The nanobody covered a patch of the glutamine amidotransferase type-2 domain-containing protein from Thermotogae that runs along the target's C-terminal strand. A helix flanks this partly hydrophobic strand, and charged residues from nearby loops and strands ring the site. Every structure and binding outcome here came from computation, with no experimental measurement behind it.

Target sequence: MQKGMKQLCRIVALKADRDFCMEPYFDFFRTMSERGINSPHGDGYGYVLRNLFEETLYRSEQSVVDAPNNDCTVRSVLLHSRKATGDYRRNLMQVHPFAVSMHGKTYYFVHNGVISRLEAREGVTDSQVYFERIVSMMVGGKNEAFALQSVANDLALKHEYTSLNAIFTDLNRFWVLKLNSDNADTYHDFWYTEHDGILMVSSEEPKKYMSIKEKSRRLDNGELFVF

Starting nanobody: QVQLVESGGGLVQAGGSLRLACIASGRTDSILQMAWFRQAPGKEREFVAAISWVDDTTYYGESVKGRFTISRDNAKNTVYLQMNRLKPEDTAVYFCAAGNSFTNNVDPESTYRFWGQGTQVTVSS

A model of the two together, with the target as the first chain:
Amino acid sequence: MQKGMKQLCRIVALKADRDFCMEPYFDFFRTMSERGINSPHGDGYGYVLRNLFEETLYRSEQSVVDAPNNDCTVRSVLLHSRKATGDYRRNLMQVHPFAVSMHGKTYYFVHNGVISRLEAREGVTDSQVYFERIVSMMVGGKNEAFALQSVANDLALKHEYTSLNAIFTDLNRFWVLKLNSDNADTYHDFWYTEHDGILMVSSEEPKKYMSIKEKSRRLDNGELFVF
Amino acid sequence: QVQLVESGGGLVQAGGSLRLACIASGRTDSILQMAWFRQAPGKEREFVAAISWVDDTTYYGESVKGRFTISRDNAKNTVYLQMNRLKPEDTAVYFCAAGNSFTNNVDPESTYRFWGQGTQVTVSS
């Protein structure tokens, strides 16, 4: 019996120690979402961005293909686009990034993949349950890296899944986990690139979509990476 | 922007002990693991020991297992290598290394992005 929900995602995360213009990276994100692997990812998108003084969280059920140009000056960004079917379509509460405020700090989360037989309450996706378990562990006193890795490993042990690839972040640090059930998976992926002082993690290699001379590193399956 | 400074090297008689320390500074909140490597003249760099910053799991090279102990002091951003029952074969420059990646494996060396300058350990017979 085929599952009634499938959610596929494209992700870009960016950080620098200086202000930079978001526009080329937003264009990369949009182009990858429209024309990349398993495209289009046009069933909603969201982002959070931060400059020195404020954070802006935005989510839309509209296609990222139709998104207005975004040329904001930023220091940190997390971008997510989705391709969804069934009951998950057109539900803003299911659009990443997910967010929680804890002890005066806000955390954001994106996930790419499917986790089978996870308790999917009405209106709550498998990705939201994954996020909730990380938050629960942190409320219990565990740090970000431990919480992300421990929850992901427990889910991988107890459930069938395609990918537990995730980014958990306070926009100062980005905890990135690549964990696919199939080592040969070429869709559920993370690439790390350092370009012009900007640190970037993306679902696909940036040079496929933008002029970048720097080499990208593909994260290994099972890798926890922080930037 | 992580700096590592080793200390505790020196000259010691075979059978003796030394304790190396490595102090991390800068953006240490991005460290997921730390390790010691060593290199004798004319030889390839060799993995010695590592400790995960995530869950404190420790790993040892076969040539030092049972004789060396890696530990950390989280409050001081410091990693230690206690070296017991030292042999002339342990003579090397010992390097502290730190990585912002962790795969539940120790080695490959490529996971260690930041390196200290090294401290000399000489074991005389």
């Amino acid at each position: 019996m085929q599952k009634g929900m499938k959610q596929l995602c494209r992700i870009v995360a960016l950080k620098a120690d200086r202000d930079f213009c978001m526009e080329p990276y937003f264009d990369f994100f949009r182009t990858m979402s429209e024309r990349g692997i398993n495209s289009p990812h046009g069933d909603g998108y969201g982002y959070v961005l931060r400059n020195l003084f404020e954070e802006t969280l935005y989510r839309s059920e509209q296609s990222v293909v139709d998104a207005p140009n975004n040329d904001c000056t930023v220091r940190s960004v997390l971008l997510h686009s989705r391709k969804a079917t069934g009951d998950y379509r057109r539900n803003l509460m299911q659009v990443h990034p997910f967010a929680v405020s804890m002890h005066g700090k806000t955390y954001y989360f994106v996930h790419n993949g499917v986790i089978s037989r996870l308790e999917a309450r009405e209106g709550v996706t498998d990705s939201q349950v994954y996020f909730e378990r990380i938050v629960s562990m942190m409320v219990g006193g565990k740090n970000e890296a431990f919480a992300l890795q421990s929850v992901a490993n427990d889910l991988a042990l107890k459930h069938e899944y395609t990918s537990l690839n995730a980014i958990f972040t306070d926009l100062n640090r980005f905890w990135v986990l690549k964990l696919n059930s199939d080592n040969a998976d070429t869709y559920h992926d993370f690439w790390y690139t350092e370009h012009d002082g900007i640190l970037m993690v993306s679902s696909e290699e940036p040079k496929k979509y933008m002029s970048i001379k720097e080499k990208s590193r593909r994260l290994d399956n099972g890798e926890l990476f922080v930037f | 922007q992580v700096q590592l400074v080793e200390s505790g090297g020196g000259l010691v008689q075979a059978g003796g002990s030394l304790r190396l320390a490595c102090i991390a500074s800068g953006r240490t909140d991005s460290i997921l693991q730390m390790a010691w490597f060593r290199q004798a003249p004319g030889k390839e760099r060799e993995f010695v020991a590592a400790i995960s910053w995530v869950d404190d799991t420790t790993y040892y090279g076969e040539s030092v297992k049972g004789r060396f102990t890696i530990s950390r002091d989280n409050a001081k951003n410091t990693v230690y290598l206690q070296m017991n029952r030292l042999k002339p074969e342990d003579t090397a420059v010992y390097f502290c290394a730190a990585g912002n990646s962790f795969t539940n494996n120790v080695d490959p060396e490529s996971t260690y992005r930041f390196w200290g300058q090294g401290t000399q350990v000489t074991v005389s017979s």

Residues are numbered sequentially along each chain, rather than by an antibody scheme. Each variant was made from the best design so far, called the parent, and all substitutions are in the binder.

The first variant combined V54I and G99K. V54 in CDR2 rested on the target helix at A145 and F146, while G99 in CDR3 had no steady contact. Predicted binding was about equivalent to the parent's, so neither substitution was kept. I54 met the same helix residues, and K99 found no partner. Elsewhere, binder S30 settled against target V226, binder R27 lost its salt bridge to target D17, and binder L32 left target F225.

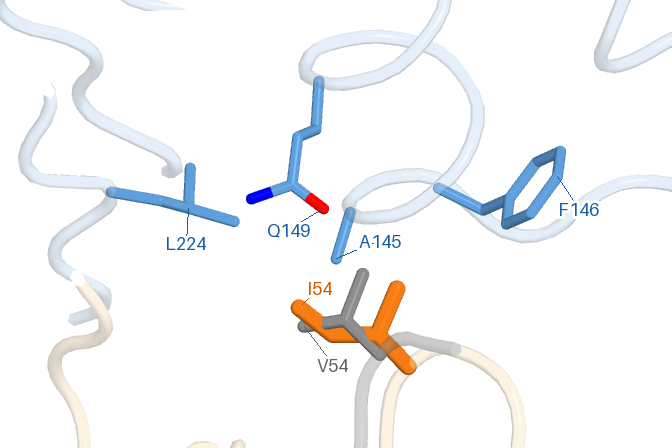
V54I beside target A145, F146, Q149 and L224, with the old side chain in gray, the new one in orange and target residues in blue. Dashes in these pictures mark polar contacts in a single prediction; the text follows the consensus of the predictions, so the two can differ.

S30A and N104F changed a CDR1 serine that grazed target V226 and a CDR3 asparagine with no lasting target contact. Following these substitutions, the modelled complex showed severely impaired binding, and the parent stayed. The nanobody could not be placed reliably, and the sparse original contacts did not explain why.

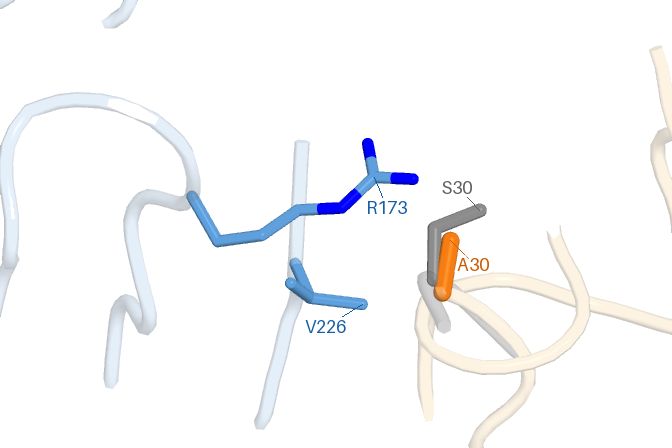
S30A with target R173 and V226.

R27K, S101D and R113F came next. R27 in CDR1 paired with target D17, close to the like charge of K15. In CDR3, S101 lay against target E223 and F225, and R113 bonded to target Y192 and E194. Predicted binding was far worse than the parent's, and the variant was dropped. No dependable pose emerged. An aspartate beside E223 may have been repelled, and phenylalanine could not replace the arginine's salt bridge, but neither effect was isolated.

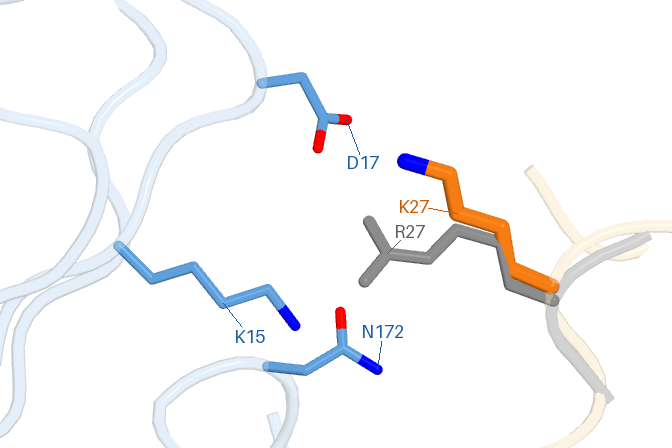
R27K, with the variant laid onto the parent's pose near target K15, D17 and N172.

R27K was then paired with F102T. R27 again started from its salt bridge to target D17. F102 in CDR3 leaned on target Q149 and shared a backbone hydrogen bond with target L224. By the model's reckoning this variant was the stronger binder, and it became the parent. T102 kept the backbone bond and hydrogen-bonded to Q149, which binder V54 and D55 now also reached. K27 had no steady partner, so the D17 bridge appeared dispensable. A smaller, polar residue at 102 may have opened Q149 to CDR2.

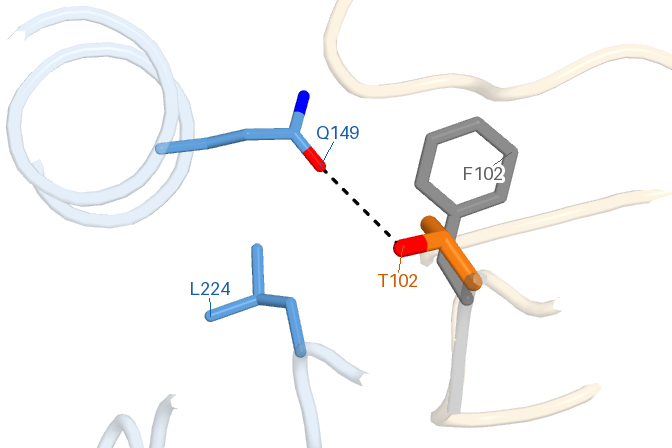
F102T with target Q149 and L224.

G99R and N100H altered neighbours in CDR3. G99 had no stable contact, whereas N100 lay on target F225 and made two hydrogen bonds to the backbone of V226. The computed interface came out better than the parent's, and both substitutions were carried forward. H100 retained the F225 contact and only the backbone-to-backbone bond, while R99 engaged nothing steadily. Binder T102 traded its bond to target Q149 for packing on L224. A histidine ring may suit the aromatic F225, but the contacts gave no clear account of the gain.

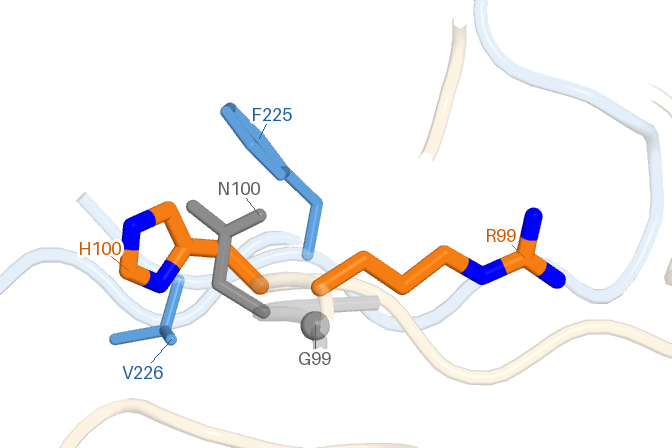
N100H and G99R with target F225 and V226.

L32F and T102R enlarged two residues facing the strand. L32 in CDR1 covered target L224, F225 and V226, and T102 packed against L224 while bonding to its backbone. Predicted affinity was sharply reduced, leaving the parent in place. The model found no convincing way to dock the variant. Either larger side chain could have crowded the strand.

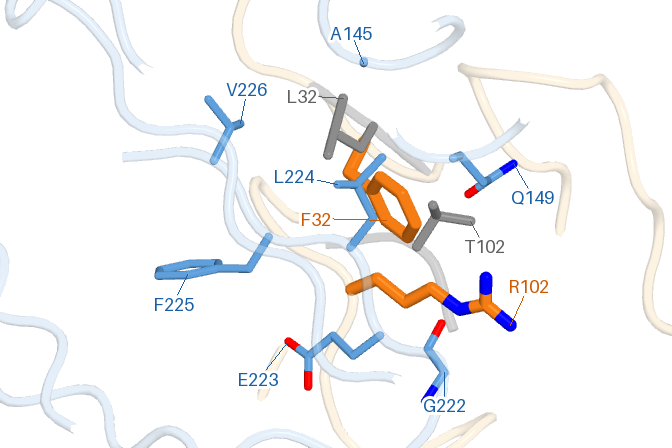
T102R and L32F, with the variant overlaid on the parent's pose near target A145, Q149 and G222 through V226.

Another variant carried S30M, T102Q and S110E. S30 only brushed target R173 and V226, T102 sat on target L224, and S110 in CDR3 had no steady contact. Against the parent, modelled binding was stronger, and all three were adopted. M30 packed on R173, V226 and F227, plausibly because its long, flexible side chain reached hydrophobic surface that serine could not. Q102 kept the backbone bond to L224, E110 had no regular partner, and binder T103 gained a hydrogen bond to target D220. The credit could not be divided among the three.

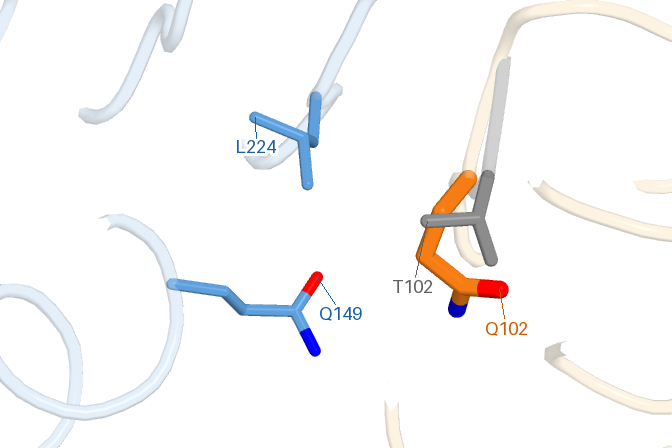
T102Q with target Q149 and L224.

T103K and N105G replaced two CDR3 residues that hydrogen-bonded to target D220, with T103 also lying against E223. The complex was predicted to bind much more poorly, and the parent was retained. K103 formed a salt bridge with D220 but came close to the positive target R217, and G105 lost touch with D220. The new charge pair probably failed to make up for that repulsion and the loss of two short polar side chains.

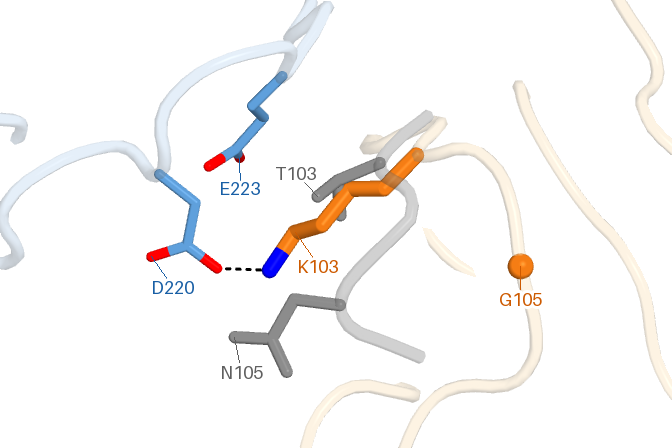
T103K and N105G with target D220 and E223.

D29Y, Q102L and T103K were tested together. D29 in CDR1 formed a salt bridge with target R173, Q102 held the backbone of target L224, and T103 touched target D220 and E223. Expected binding fell far below the parent's, so none was kept. Y29 bonded to target K15 and lay over R173 and V226, while binder M30 lost all its packing, suggesting that the tyrosine had displaced it. L102 preserved the backbone bond, and K103 again bridged to D220 near R217. Binder K27 paired with target D17, close to K15, and binder H100 added a bond to V226, without offsetting the losses.

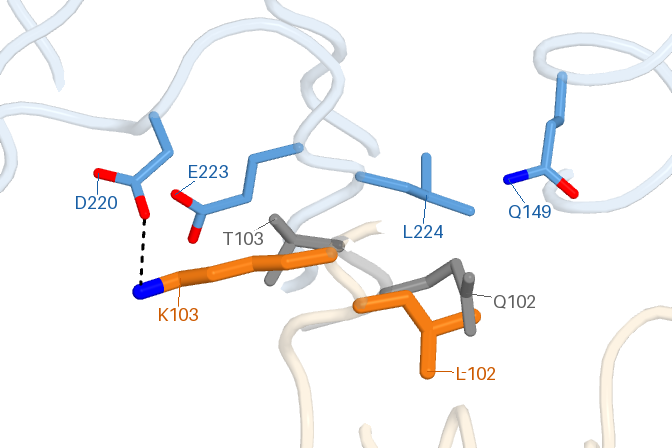
T103K and Q102L with target Q149, D220, E223 and L224.

L32Y and R113K changed the leucine on target L224, F225 and V226 and the arginine paired with target E194. The model judged this variant a weaker binder than the parent, and it was set aside. Y32 reached target A145 and hydrogen-bonded to W175 but left F225, and binder V54 slipped off target Q149. K113 hardly met E194. The ring may have fitted the strand less well, and lysine seemed a poor stand-in for arginine despite the shared charge.

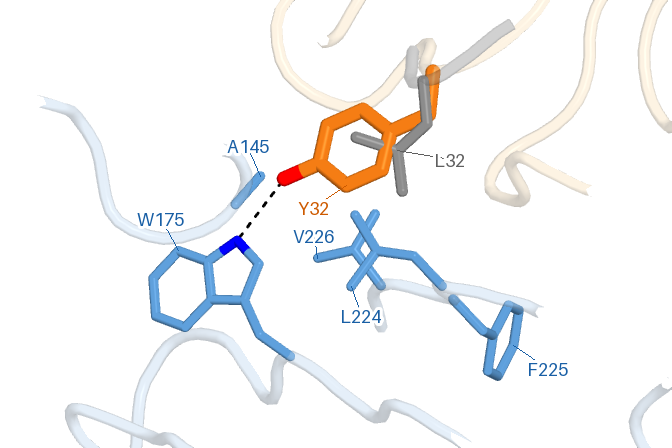
L32Y with target A145, W175, L224, F225 and V226.

Q102H and T103V acted on the residues bonded to the target's L224 backbone and D220, respectively. The computed interface was far poorer, and the parent stood. H102 kept the backbone bond and added one to target Q149. V103 still lay against target E223 but lost the bond to D220, and binder N105 let go of D220 too. Since valine resembles threonine in shape, the missing hydroxyl was a plausible cause.

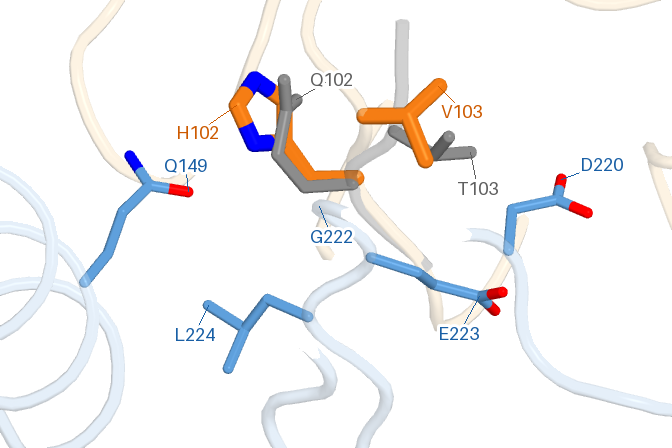
Q102H and T103V with target Q149, D220, G222, E223 and L224.

M30W and H100V changed the methionine on target R173, V226 and F227 and the histidine on target F225 and V226. Predicted affinity dropped steeply, and the pair was discarded. No trustworthy pose was obtained. Rigid tryptophan may not have fitted where methionine did, or branched valine may have disturbed the backbone pairing with V226.

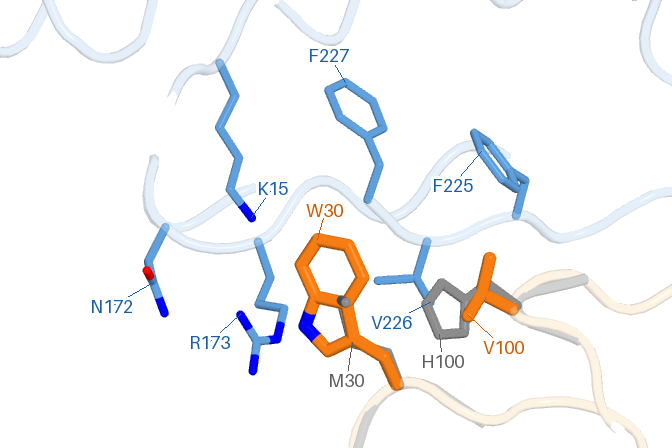
M30W and H100V, with the variant superposed on the parent's pose near target K15, N172, R173, F225, V226 and F227.

Q102L, N105S and E110S all fell in CDR3. Q102 bonded to the backbone of target L224, N105 bonded to target D220, and E110 had no steady partner. Modelled binding was much weaker than the parent's, and the variant was not kept. L102 maintained the backbone bond and S110 remained unengaged, but S105 lost D220, perhaps being too short. In CDR2, V54 came away from target Q149 and L224, and D55 lost its bond to Q149, so the loss probably involved both loops.

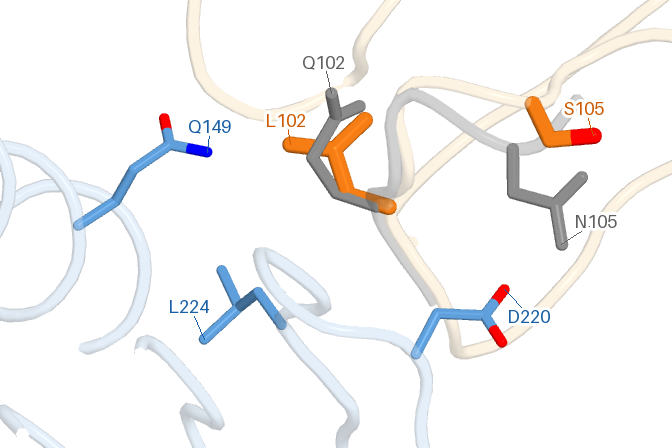
Q102L and N105S with target Q149, D220 and L224.

D55A and R113Y removed a CDR2 aspartate bonded to target Q149 and the arginine paired with target E194. The predicted complex showed impaired binding, and the parent remained. Neither new residue held a steady contact. Binder Q102 picked up a bond to Q149, but binder V54 lost target L224 and binder N105 packed less against target D220. Giving up two polar anchors probably accounted for the decline.

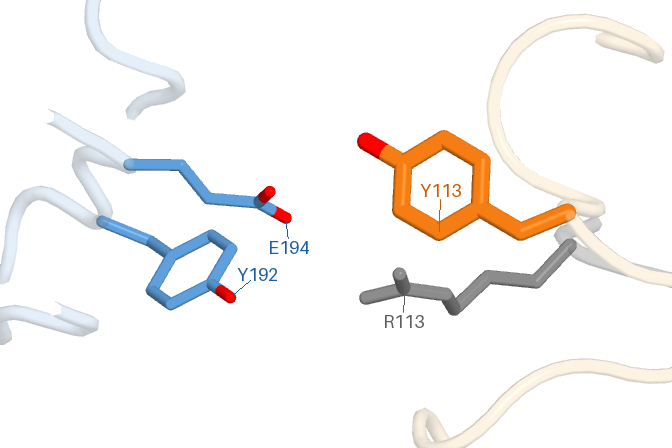
R113Y with target Y192 and E194.

The best design overall carried R27K, S30M, G99R, N100H, F102Q and S110E. It was predicted to bind far better than the starting nanobody, with a confidently modelled interface.

Final nanobody: QVQLVESGGGLVQAGGSLRLACIASGKTDMILQMAWFRQAPGKEREFVAAISWVDDTTYYGESVKGRFTISRDNAKNTVYLQMNRLKPEDTAVYFCAARHSQTNNVDPEETYRFWGQGTQVTVSS

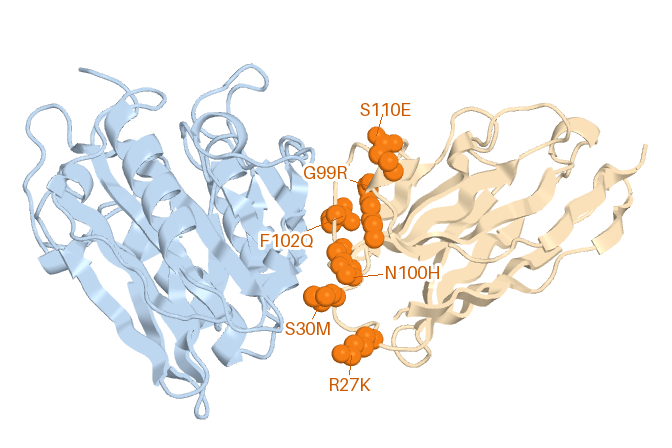
The whole final complex, with the target in pale blue, the binder in pale orange and side chains that differ from the start as orange spheres.

The predictions favored a binder that paired the backbone of its positions 100 and 102 with target V226 and L224, and covered the strand with moderately sized hydrophobic side chains. These were methionine at 30 on target V226 and F227, leucine at 32 on L224 through V226, and valine at 54 between L224 and the helix. Histidine at 100 and threonine or glutamine at 102 appeared in improved designs. Around that core, the model preferred short polar binder residues, with S101 on target E223 and both T103 and N105 on target D220. It also favored binder D29, D55 and R113 opposite target R173, Q149 and E194, respectively.

Predicted binding fell in variants with aromatics at binder positions 29, 30 or 32, with leucine, arginine or histidine at 102, with lysine at 103 near target R217, or with any tested replacement of R113. Every variant that lost the hydrogen bond from 103 or 105 to target D220 fared far worse. Because substitutions always came in groups, these preferences remained inferences, but they argued against trading an established contact for extra bulk or a new salt bridge.